# Fitting a nanobody to a helix-turn-helix transcriptional regulator

The target, a helix-turn-helix transcriptional regulator from the Terrabacteria group, posed a problem of mixed chemistry. Its largely helical site set hydrophobic side chains beside acidic and basic ones, so a binder had to cover greasy surface while finding partners for nearby charges.

Target sequence: MHYGQVIKAKRQAQSLSSQKLADILGINRSALCLYETGKRNVSKNHAKIMENYINGRYDIAIRDMLLSNLRKKYEHLTGRKGLEFWE

Starting nanobody: QVQLVESGGGLVQAGDSLRLSCAASGRTASILTLGWFRQALGKEREFVAVIFWSSGRTYYTDSVKGRFTISRDNAKNTVYLQMNSLKPEDTAVYYCARVIYASAYRPPTDDDADYWGQGTQVTVSS

In silico complex, binder last:
């Protein structure tokens, strides 16, 4: 199984777009896409960043972002406001 | 990539307050977690405080709890460190950093941050 396939599988399991992961890692989206498909070897400069990602170093921060965004979307869709009790 | 610039350091007396700022620019979409570290003369750089960008959740080292407050202004891409009741022991160079790993179980180390500001000196005289 190719290294890039592992990265893509993890990204998809976290529900991240390729652009969002590229932003988080500080690399170009085109480079990430080429790494994920195996069409380009991961450069030495990017190898450590990719290892950190695979090894879960970003996972707590990513989870915090994703949960916070979901909460904001729920609040927007439901129109929740300050507690005002009828009666 | 991301540029981090600290400001607000200076010389103050024990008991005074100072507010540090850290302005982020460049690829700010990569910001997930920002924090402050400090390095006193002759010591290793140590964690001070961290804030999660999206949730606003914070963690502090024990020695600053109740005295320091980290906060953020998402519109300005800026993080602040409000330092109250300053002690001579708080004298250090304060660094802003993008923290890639932070948890409630242990403080981040230098290896848990990947972008650093230049630092701003805070000196607290007795």
């Amino acid at each position: 199984m190719h290294y890039g396939q592992v990265i893509k599988a993890k990204r998809q399991a976290q529900s991240l777009s390729s652009q969002k992961l590229a932003d988080i890692l500080g690399i170009n989206r085109s480079a990430l896409c080429l790494y994920e498909t195996g069409k380009r070897n991961v450069s030495k400069n990017h190898a450590k960043i990719m290892e950190n990602y695979i090894n879960g170093r970003y996972d707590i921060a990513i989870r915090d972002m994703l949960l916070s965004n979901l909460r904001k979307k729920y609040e927007h869709l439901t129109g929740r406001k300050g507690l005002e009790f009828w009666e | 990539q991301v540029q981090l610039v600290e400001s607000g350091g200076g010389l103050v007396q024990a008991g005074d307050s100072l507010r540090l700022s850290c302005a982020a620019s460049g690829r700010t979409a990569s910001i997930l977690t920002l924090g402050w570290f400090r390095q006193a003369l002759g010591k290793e750089r140590e964690f001070v405080a961290v804030i999660f960008w999206s949730s606003g959740r914070t963690y502090y080292t024990d020695s600053v709890k109740g005295r320091f407050t980290i906060s953020r202004d998402n519109a300005k891409n800026t993080v602040y460190l409000q330092m109250n009741s300053l002690k001579p022991e708080d004298t250090a160079v304060y660094y802003c950093a993008r923290v890639i790993y932070a948890s409630a179980y242990r403080p981040p180390t230098d290896d848990d941050a990947d972008y650093w500001g230049q630092g701003t000196q805070v000196t607290v005289s007795s």

All structures and outcomes described here were predicted by computer, and none was measured. Numbering runs sequentially along each chain rather than following an antibody scheme.

Initially, the binder's CDR1 loop lay against target Asp23 and Ile24 and reached across to Met65. CDR2 met the helix running from target Ile60 to Ser68, and CDR3 engaged target Arg57, Tyr58 and Ile60. Each round mutated the baseline, meaning the best design up to that point, and was judged against it.

## 1. p.Ser30Ile/p.Tyr101Leu

This variant behaved as a compromised binder in the prediction. In CDR1, Ser30 had rested on target Ile24. The larger isoleucine also reached Lys20 and Asp23, but the binder's neighbouring Ala29 lost its packing on Asp23. In CDR3, leucine only grazed target Ile60, which Tyr101 had covered. A new hydrogen bond from binder Asp114 to target Tyr58 apparently did not compensate.

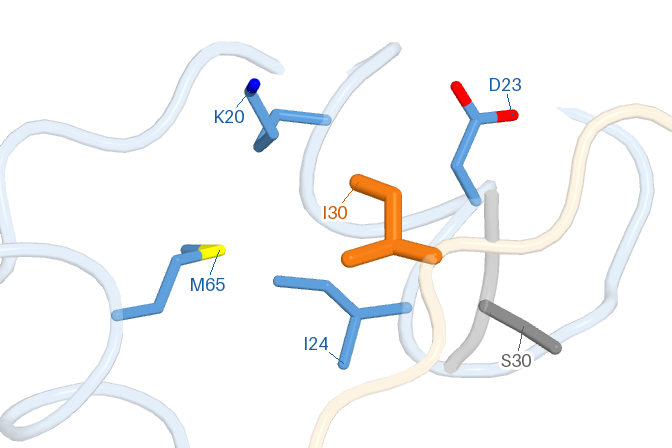
Binder p.Ser30Ile near target Lys20, Asp23, Ile24 and Met65, with the old side chain gray, the new one orange and target residues blue. Dashes in these pictures mark polar contacts in a single prediction; the discussion ignores those that don't recur across predictions.

## 2. p.Ser30Arg/p.Thr33Gln

According to the prediction, these mutations made the binder much worse at holding the target. Ser30 had packed on target Ile24 and Thr33 had brushed Ala61, but the variant could not be placed reliably. Long polar side chains may have suited these hydrophobic neighbours poorly.

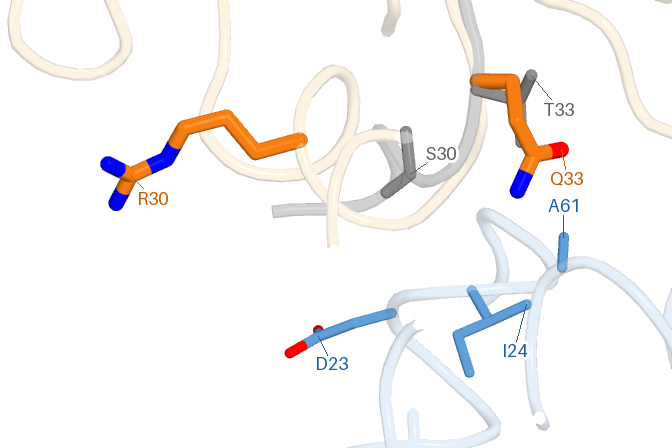
Binder p.Ser30Arg/p.Thr33Gln overlaid on the baseline pose, with target Asp23, Ile24 and Ala61.

## 3. p.Ser55Asp/p.Tyr101Phe

Given this pair, the model expected greatly diminished binding and offered no dependable pose. Ser55 in CDR2 had hydrogen-bonded to target Asp64, so aspartate plausibly replaced a donor with a repelling charge. Tyr101, which had packed on target Ile60, lost its hydroxyl at the same time, leaving the cause unresolved.

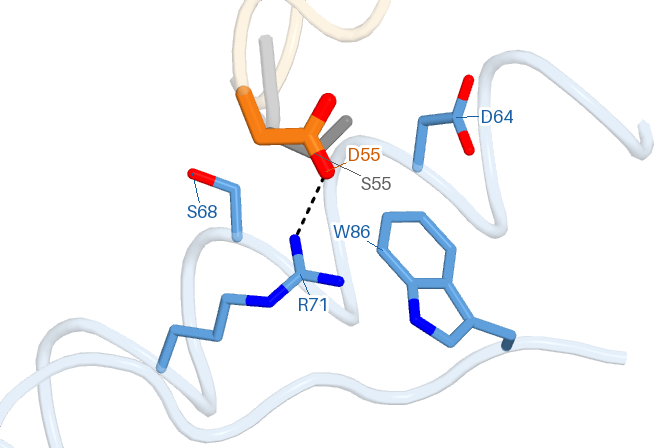
Binder p.Ser55Asp with target Asp64, Ser68, Arg71 and Trp86.

## 4. p.Arg98Leu/p.Ile100Tyr

The computed call on this CDR3 pair was much worse. Arg98 had hydrogen-bonded to the backbone of target Ile24, something a leucine side chain cannot do. Ile100 had packed on target Tyr58, where an aromatic ring might have been too bulky. With no trustworthy pose, neither explanation could be checked.

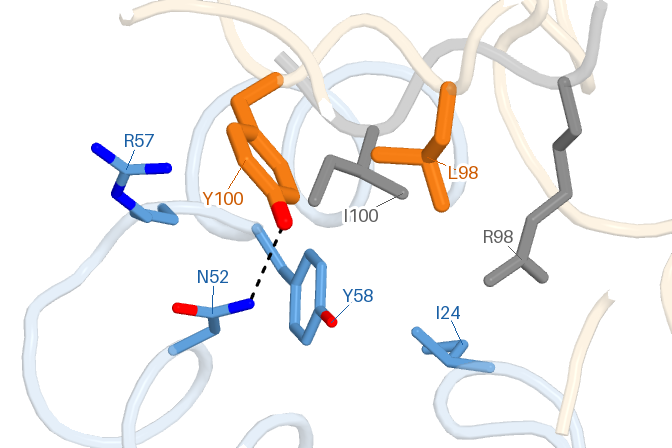
Binder p.Arg98Leu/p.Ile100Tyr with target Ile24, Asn52, Arg57 and Tyr58.

## 5. p.Ser30Gly

Variant p.Ser30Gly behaved as an improved binder in the model and became the baseline. Serine had packed on target Ile24, whereas glycine only skimmed Asp23 and Ile24. However, the backbone of binder Ala29 gained a hydrogen bond to target Lys20. Glycine's small size and flexibility probably let the loop settle more favorably against the helix.

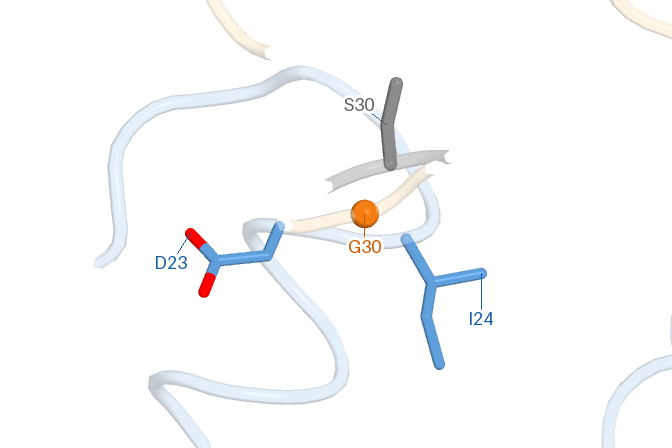
Binder p.Ser30Gly with target Asp23 and Ile24.

## 6. p.Arg27Gln/p.Leu32Ile

The prediction had these CDR1 mutations making the binder worse at holding the target. Glutamine kept Arg27's hydrogen bonds to the backbone of target Ala22 and Ile27, but the salt bridge to Asp23 became a neutral hydrogen bond. Leu32 had spanned target Ile24, Ala61, Ile62 and Met65. Isoleucine, which branches closer to the backbone, no longer reached Ile62 or Met65. Either loss could have mattered.

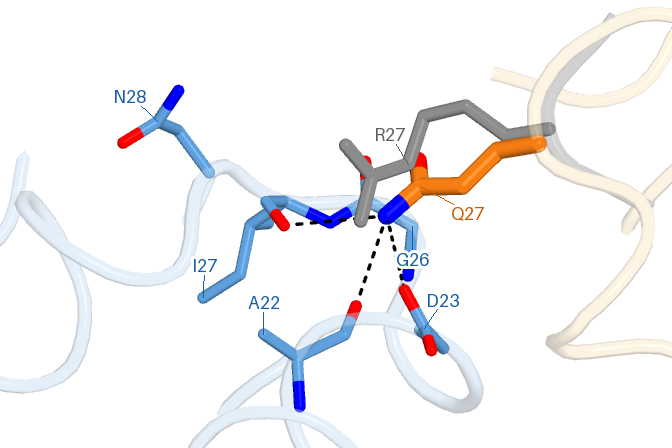
Binder p.Arg27Gln with target Ala22, Asp23, Gly26, Ile27 and Asn28.

## 7. p.Phe52Met

With p.Phe52Met, the expected binding fell sharply. The CDR2 phenylalanine had lain across target Ile60, Ala61 and Asp64, and the methionine variant had no convincing pose. Because this mutation came alone, it suggested that hydrophobicity was not enough here and that the flat, rigid ring mattered.

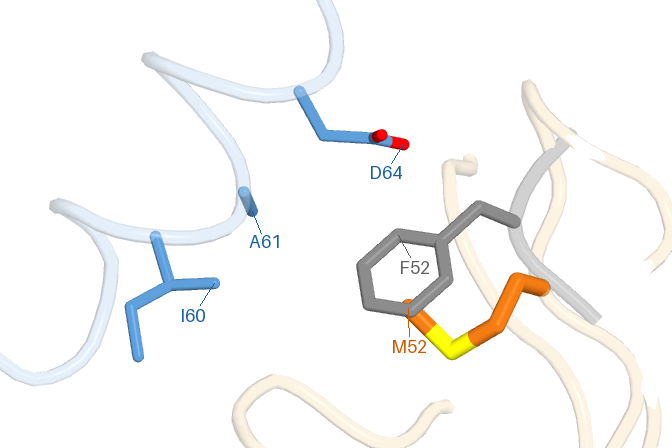
Binder p.Phe52Met with target Ile60, Ala61 and Asp64.

## 8. p.Arg57Tyr

For p.Arg57Tyr, the predicted verdict was far worse. The binder's Arg57, in CDR2, had only lightly touched target Asp64 and Trp86. Tyrosine made no lasting contact and the pose moved, although the backbone of binder Ser55 gained a hydrogen bond to Asp64. The arginine's slight contacts hardly explained such a drop, but its positive charge near Asp64 may have helped.

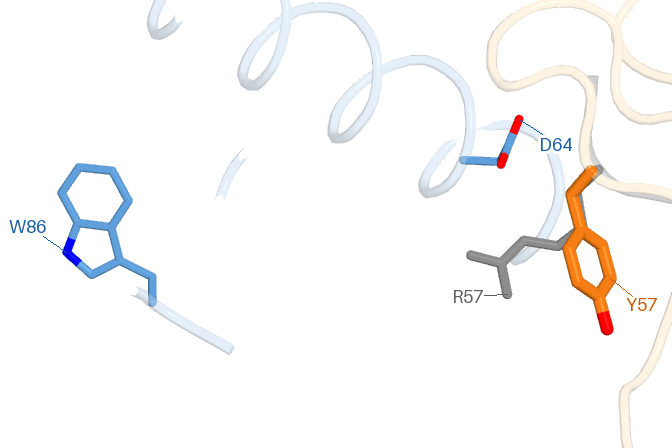
Binder p.Arg57Tyr with target Asp64 and Trp86.

## 9. p.Thr33Ser/p.Ser103Asp

This variant was modelled as roughly equivalent to the baseline and was not carried forward. Serine gave up Thr33's faint contact with target Ala61, and binder Leu32 slipped off target Ile62. In CDR3, aspartate packed on target Ile60, which Ser103 had only grazed. These small changes may have cancelled, or simply mattered little.

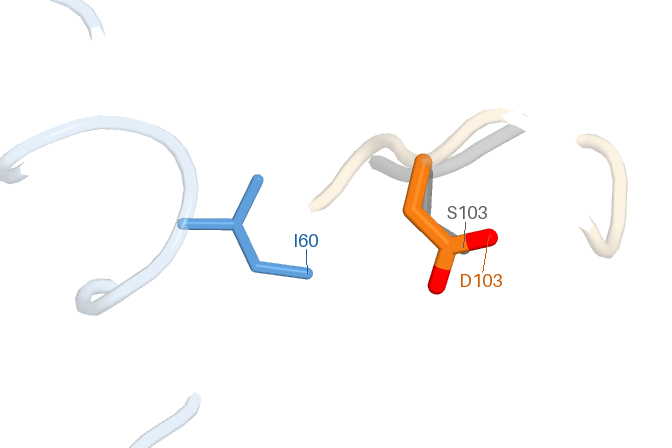
Binder p.Ser103Asp with target Ile60.

## 10. p.Leu32Arg/p.Arg98Asn

According to the model, this pair left the binder far less able to hold the target, and no reliable pose emerged. Arginine put a charge where Leu32 had nestled among target Ile24, Ala61, Ile62 and Met65, which was probably costly. Asparagine may also have been too short to reproduce Arg98's hydrogen bond to the target's Ile24 backbone.

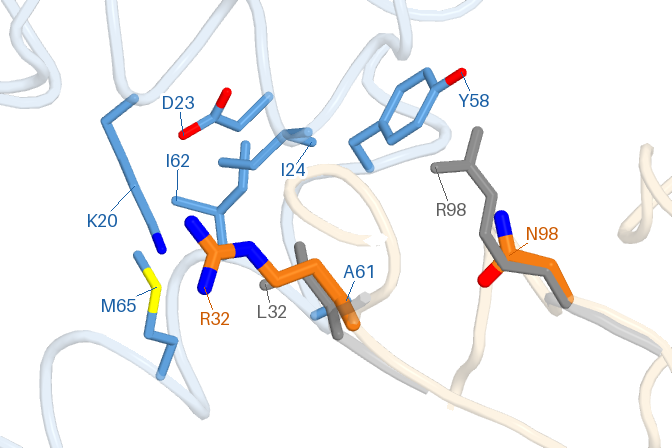
Binder p.Leu32Arg/p.Arg98Asn overlaid on the baseline pose, with target Lys20, Asp23, Ile24, Tyr58, Ala61, Ile62 and Met65.

## 11. p.Thr33His/p.Ser55Tyr

Given these mutations, the model expected severely reduced binding. Rings replaced both Thr33, which had brushed target Ala61, and Ser55, which had hydrogen-bonded to target Asp64. Crowding at either position was plausible, but the pose was too uncertain to show it.

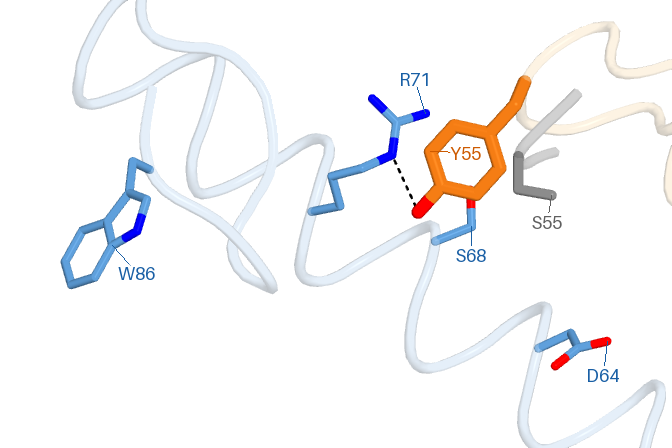
Binder p.Ser55Tyr with target Asp64, Ser68, Arg71 and Trp86.

## 12. p.Leu34Met/p.Thr109Arg

The computed call was better, and both mutations entered the baseline. Neither position 34 in CDR1 nor position 109 in CDR3 touched the target consistently, before or after. The backbone of binder Ser55 gained a hydrogen bond to target Asp64, but that had also appeared in round 8. The contacts therefore left the gain unexplained, though an indirect effect on loop shape was possible.

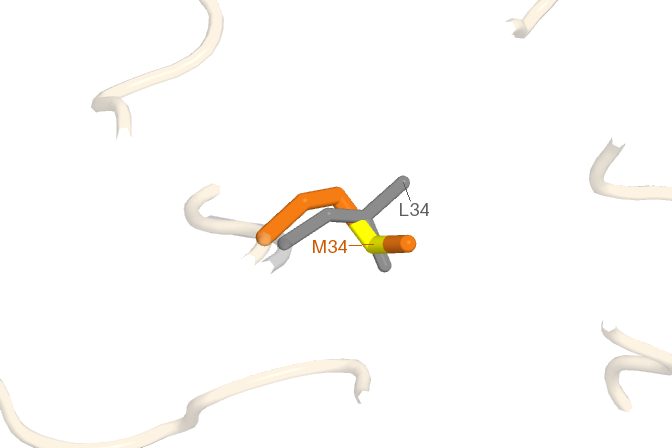
Binder p.Leu34Met, with no target residue close enough to be drawn.

## 13. p.Gly30Tyr/p.Asp112Glu

This variant behaved as a badly compromised binder in the prediction. Unlike glycine, Tyr30 packed on target Asp23, Ile24 and Met65, and it formed a backbone-to-backbone hydrogen bond with Asp23. Yet binder Ala29 lost its hold on target Lys20 and Asp23, and binder Arg27 lost its bond to the target's Ile27 backbone. In CDR3, Asp112's salt bridge to target Arg57 dwindled to a glancing contact with glutamate, despite the unchanged charge.

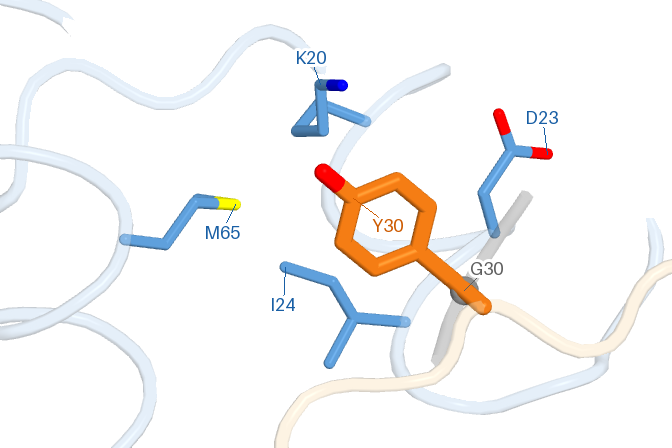
Binder p.Gly30Tyr with target Lys20, Asp23, Ile24 and Met65.

## 14. p.Gly30Thr

By the prediction, p.Gly30Thr made the binder worse at holding the target. Threonine packed on target Asp23 and Ile24, which glycine had only skimmed, and bonded backbone to backbone with Asp23. The same Ala29 and Arg27 contacts disappeared as in round 13. Even a modest side chain seemed to disturb the surrounding loop.

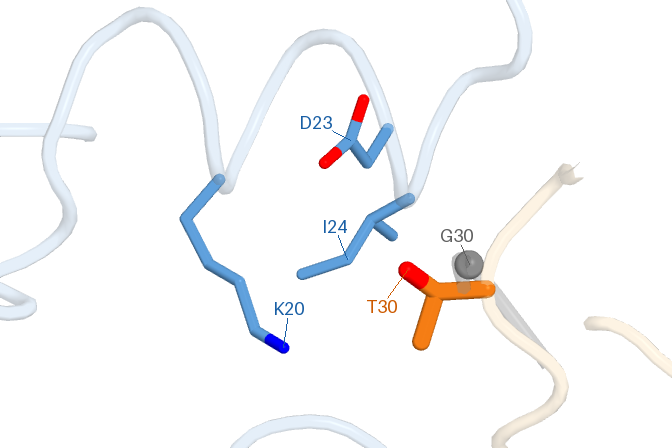
Binder p.Gly30Thr with target Lys20, Asp23 and Ile24.

## 15. p.Gly30Met/p.Tyr101Gln

With this pair, the model expected greatly diminished binding. Methionine lost even glycine's light touch on the target. Glutamine hydrogen-bonded to target Arg57 but gave up Tyr101's packing on Arg57 and Ile60. The pose shifted, bringing binder Thr28 onto target Asp23 and binder Ile31 onto target Met65, while the same Ala29 and Arg27 contacts were lost again. The new arrangement appeared a poor substitute.

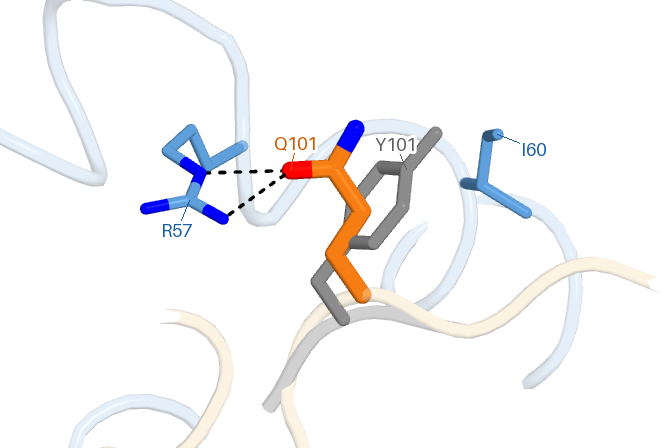
Binder p.Tyr101Gln with target Arg57 and Ile60.

## 16. p.Gly30Tyr

For p.Gly30Tyr alone, the predicted verdict was worse. Tyrosine again bonded through its backbone to target Asp23 and packed on Asp23, Ile24 and Met65, while binder Ala29 lost its contacts with target Lys20 and Asp23. The drop was smaller than in round 13, implying that p.Asp112Glu had added a cost of its own there.

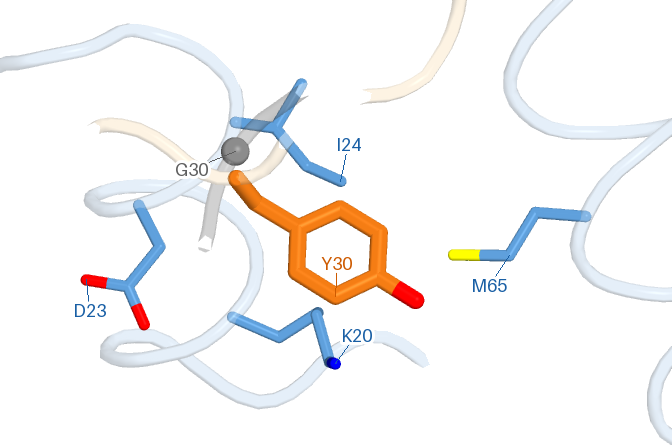
Binder p.Gly30Tyr with target Lys20, Asp23, Ile24 and Met65.

## 17. p.Thr33Ile/p.Pro108Val

This variant was modelled as an improved binder and became the baseline. Isoleucine packed on target Ala61, which threonine had only brushed, while binder Phe52 ceded that contact. Binder Arg27 regained a hydrogen bond to the target's Ala22 backbone. Position 108 in CDR3 made no stable contact as proline or valine. Better hydrophobic cover of Ala61 was a plausible cause, but removing the proline could also have helped.

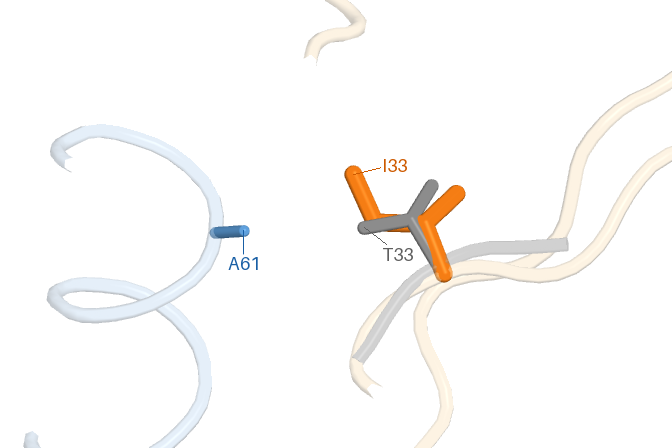
Binder p.Thr33Ile with target Ala61.

## 18. p.Arg57Lys/p.Ile100Arg

According to the prediction, these mutations made the binder much worse at holding the target. In this baseline, the binder's Arg57 formed a salt bridge with target Asp64, which lysine did not maintain. Arg100 packed on target Arg57 and Tyr58 as isoleucine had, but it placed a positive charge beside that target arginine, and binder Arg109 drew close too. Both the lost bridge and repulsion may have contributed.

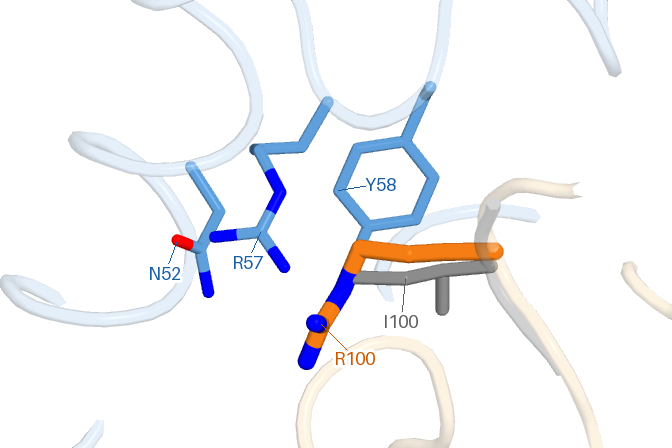
Binder p.Ile100Arg with target Asn52, Arg57 and Tyr58.

## What the predictions favored

The best design came from round 17 and carried p.Ser30Gly/p.Thr33Ile/p.Leu34Met/p.Pro108Val/p.Thr109Arg. It was predicted to bind far better than the starting nanobody, with a confidently modelled interface.

Final sequence: QVQLVESGGGLVQAGDSLRLSCAASGRTAGILIMGWFRQALGKEREFVAVIFWSSGRTYYTDSVKGRFTISRDNAKNTVYLQMNSLKPEDTAVYYCARVIYASAYRPVRDDDADYWGQGTQVTVSS

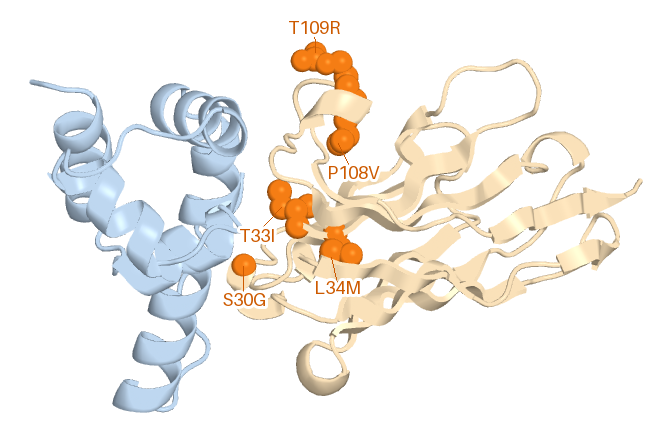
The final complex, with the target pale blue, the binder pale orange and side chains that differ from the start shown as orange spheres.

The predictions favored well-fitted hydrophobic side chains at the centre of the site. Binder Leu32 lay among target Ile24, Ala61, Ile62 and Met65, with Ile33 on Ala61. Binder Phe52 and Tyr101 covered target Ile60, and Ile100 met target Tyr58. The evidence was most direct for the ring at position 52, since the other positions were only changed in pairs.

Around that centre, the model favored polar partners with the right reach. Binder Arg27 paired with target Asp23 and the nearby backbone, and Arg98 bonded to the target's Ile24 backbone. Binder Ser55 and Arg57 served target Asp64, Ser54 met target Met65 and Ser68, and Asp111 and Asp112 held target Arg57. Position 30 did best as glycine, apparently because this let binder Ala29 reach target Lys20.

The predictions argued against a side chain at position 30, and against assuming that a similar residue, such as glutamate for Asp112, would keep a salt bridge. More tentatively, they disfavored charge in the hydrophobic centre, bulk or an acid at position 55, and further positive charge near target Arg57, which already had binder Arg106 close by.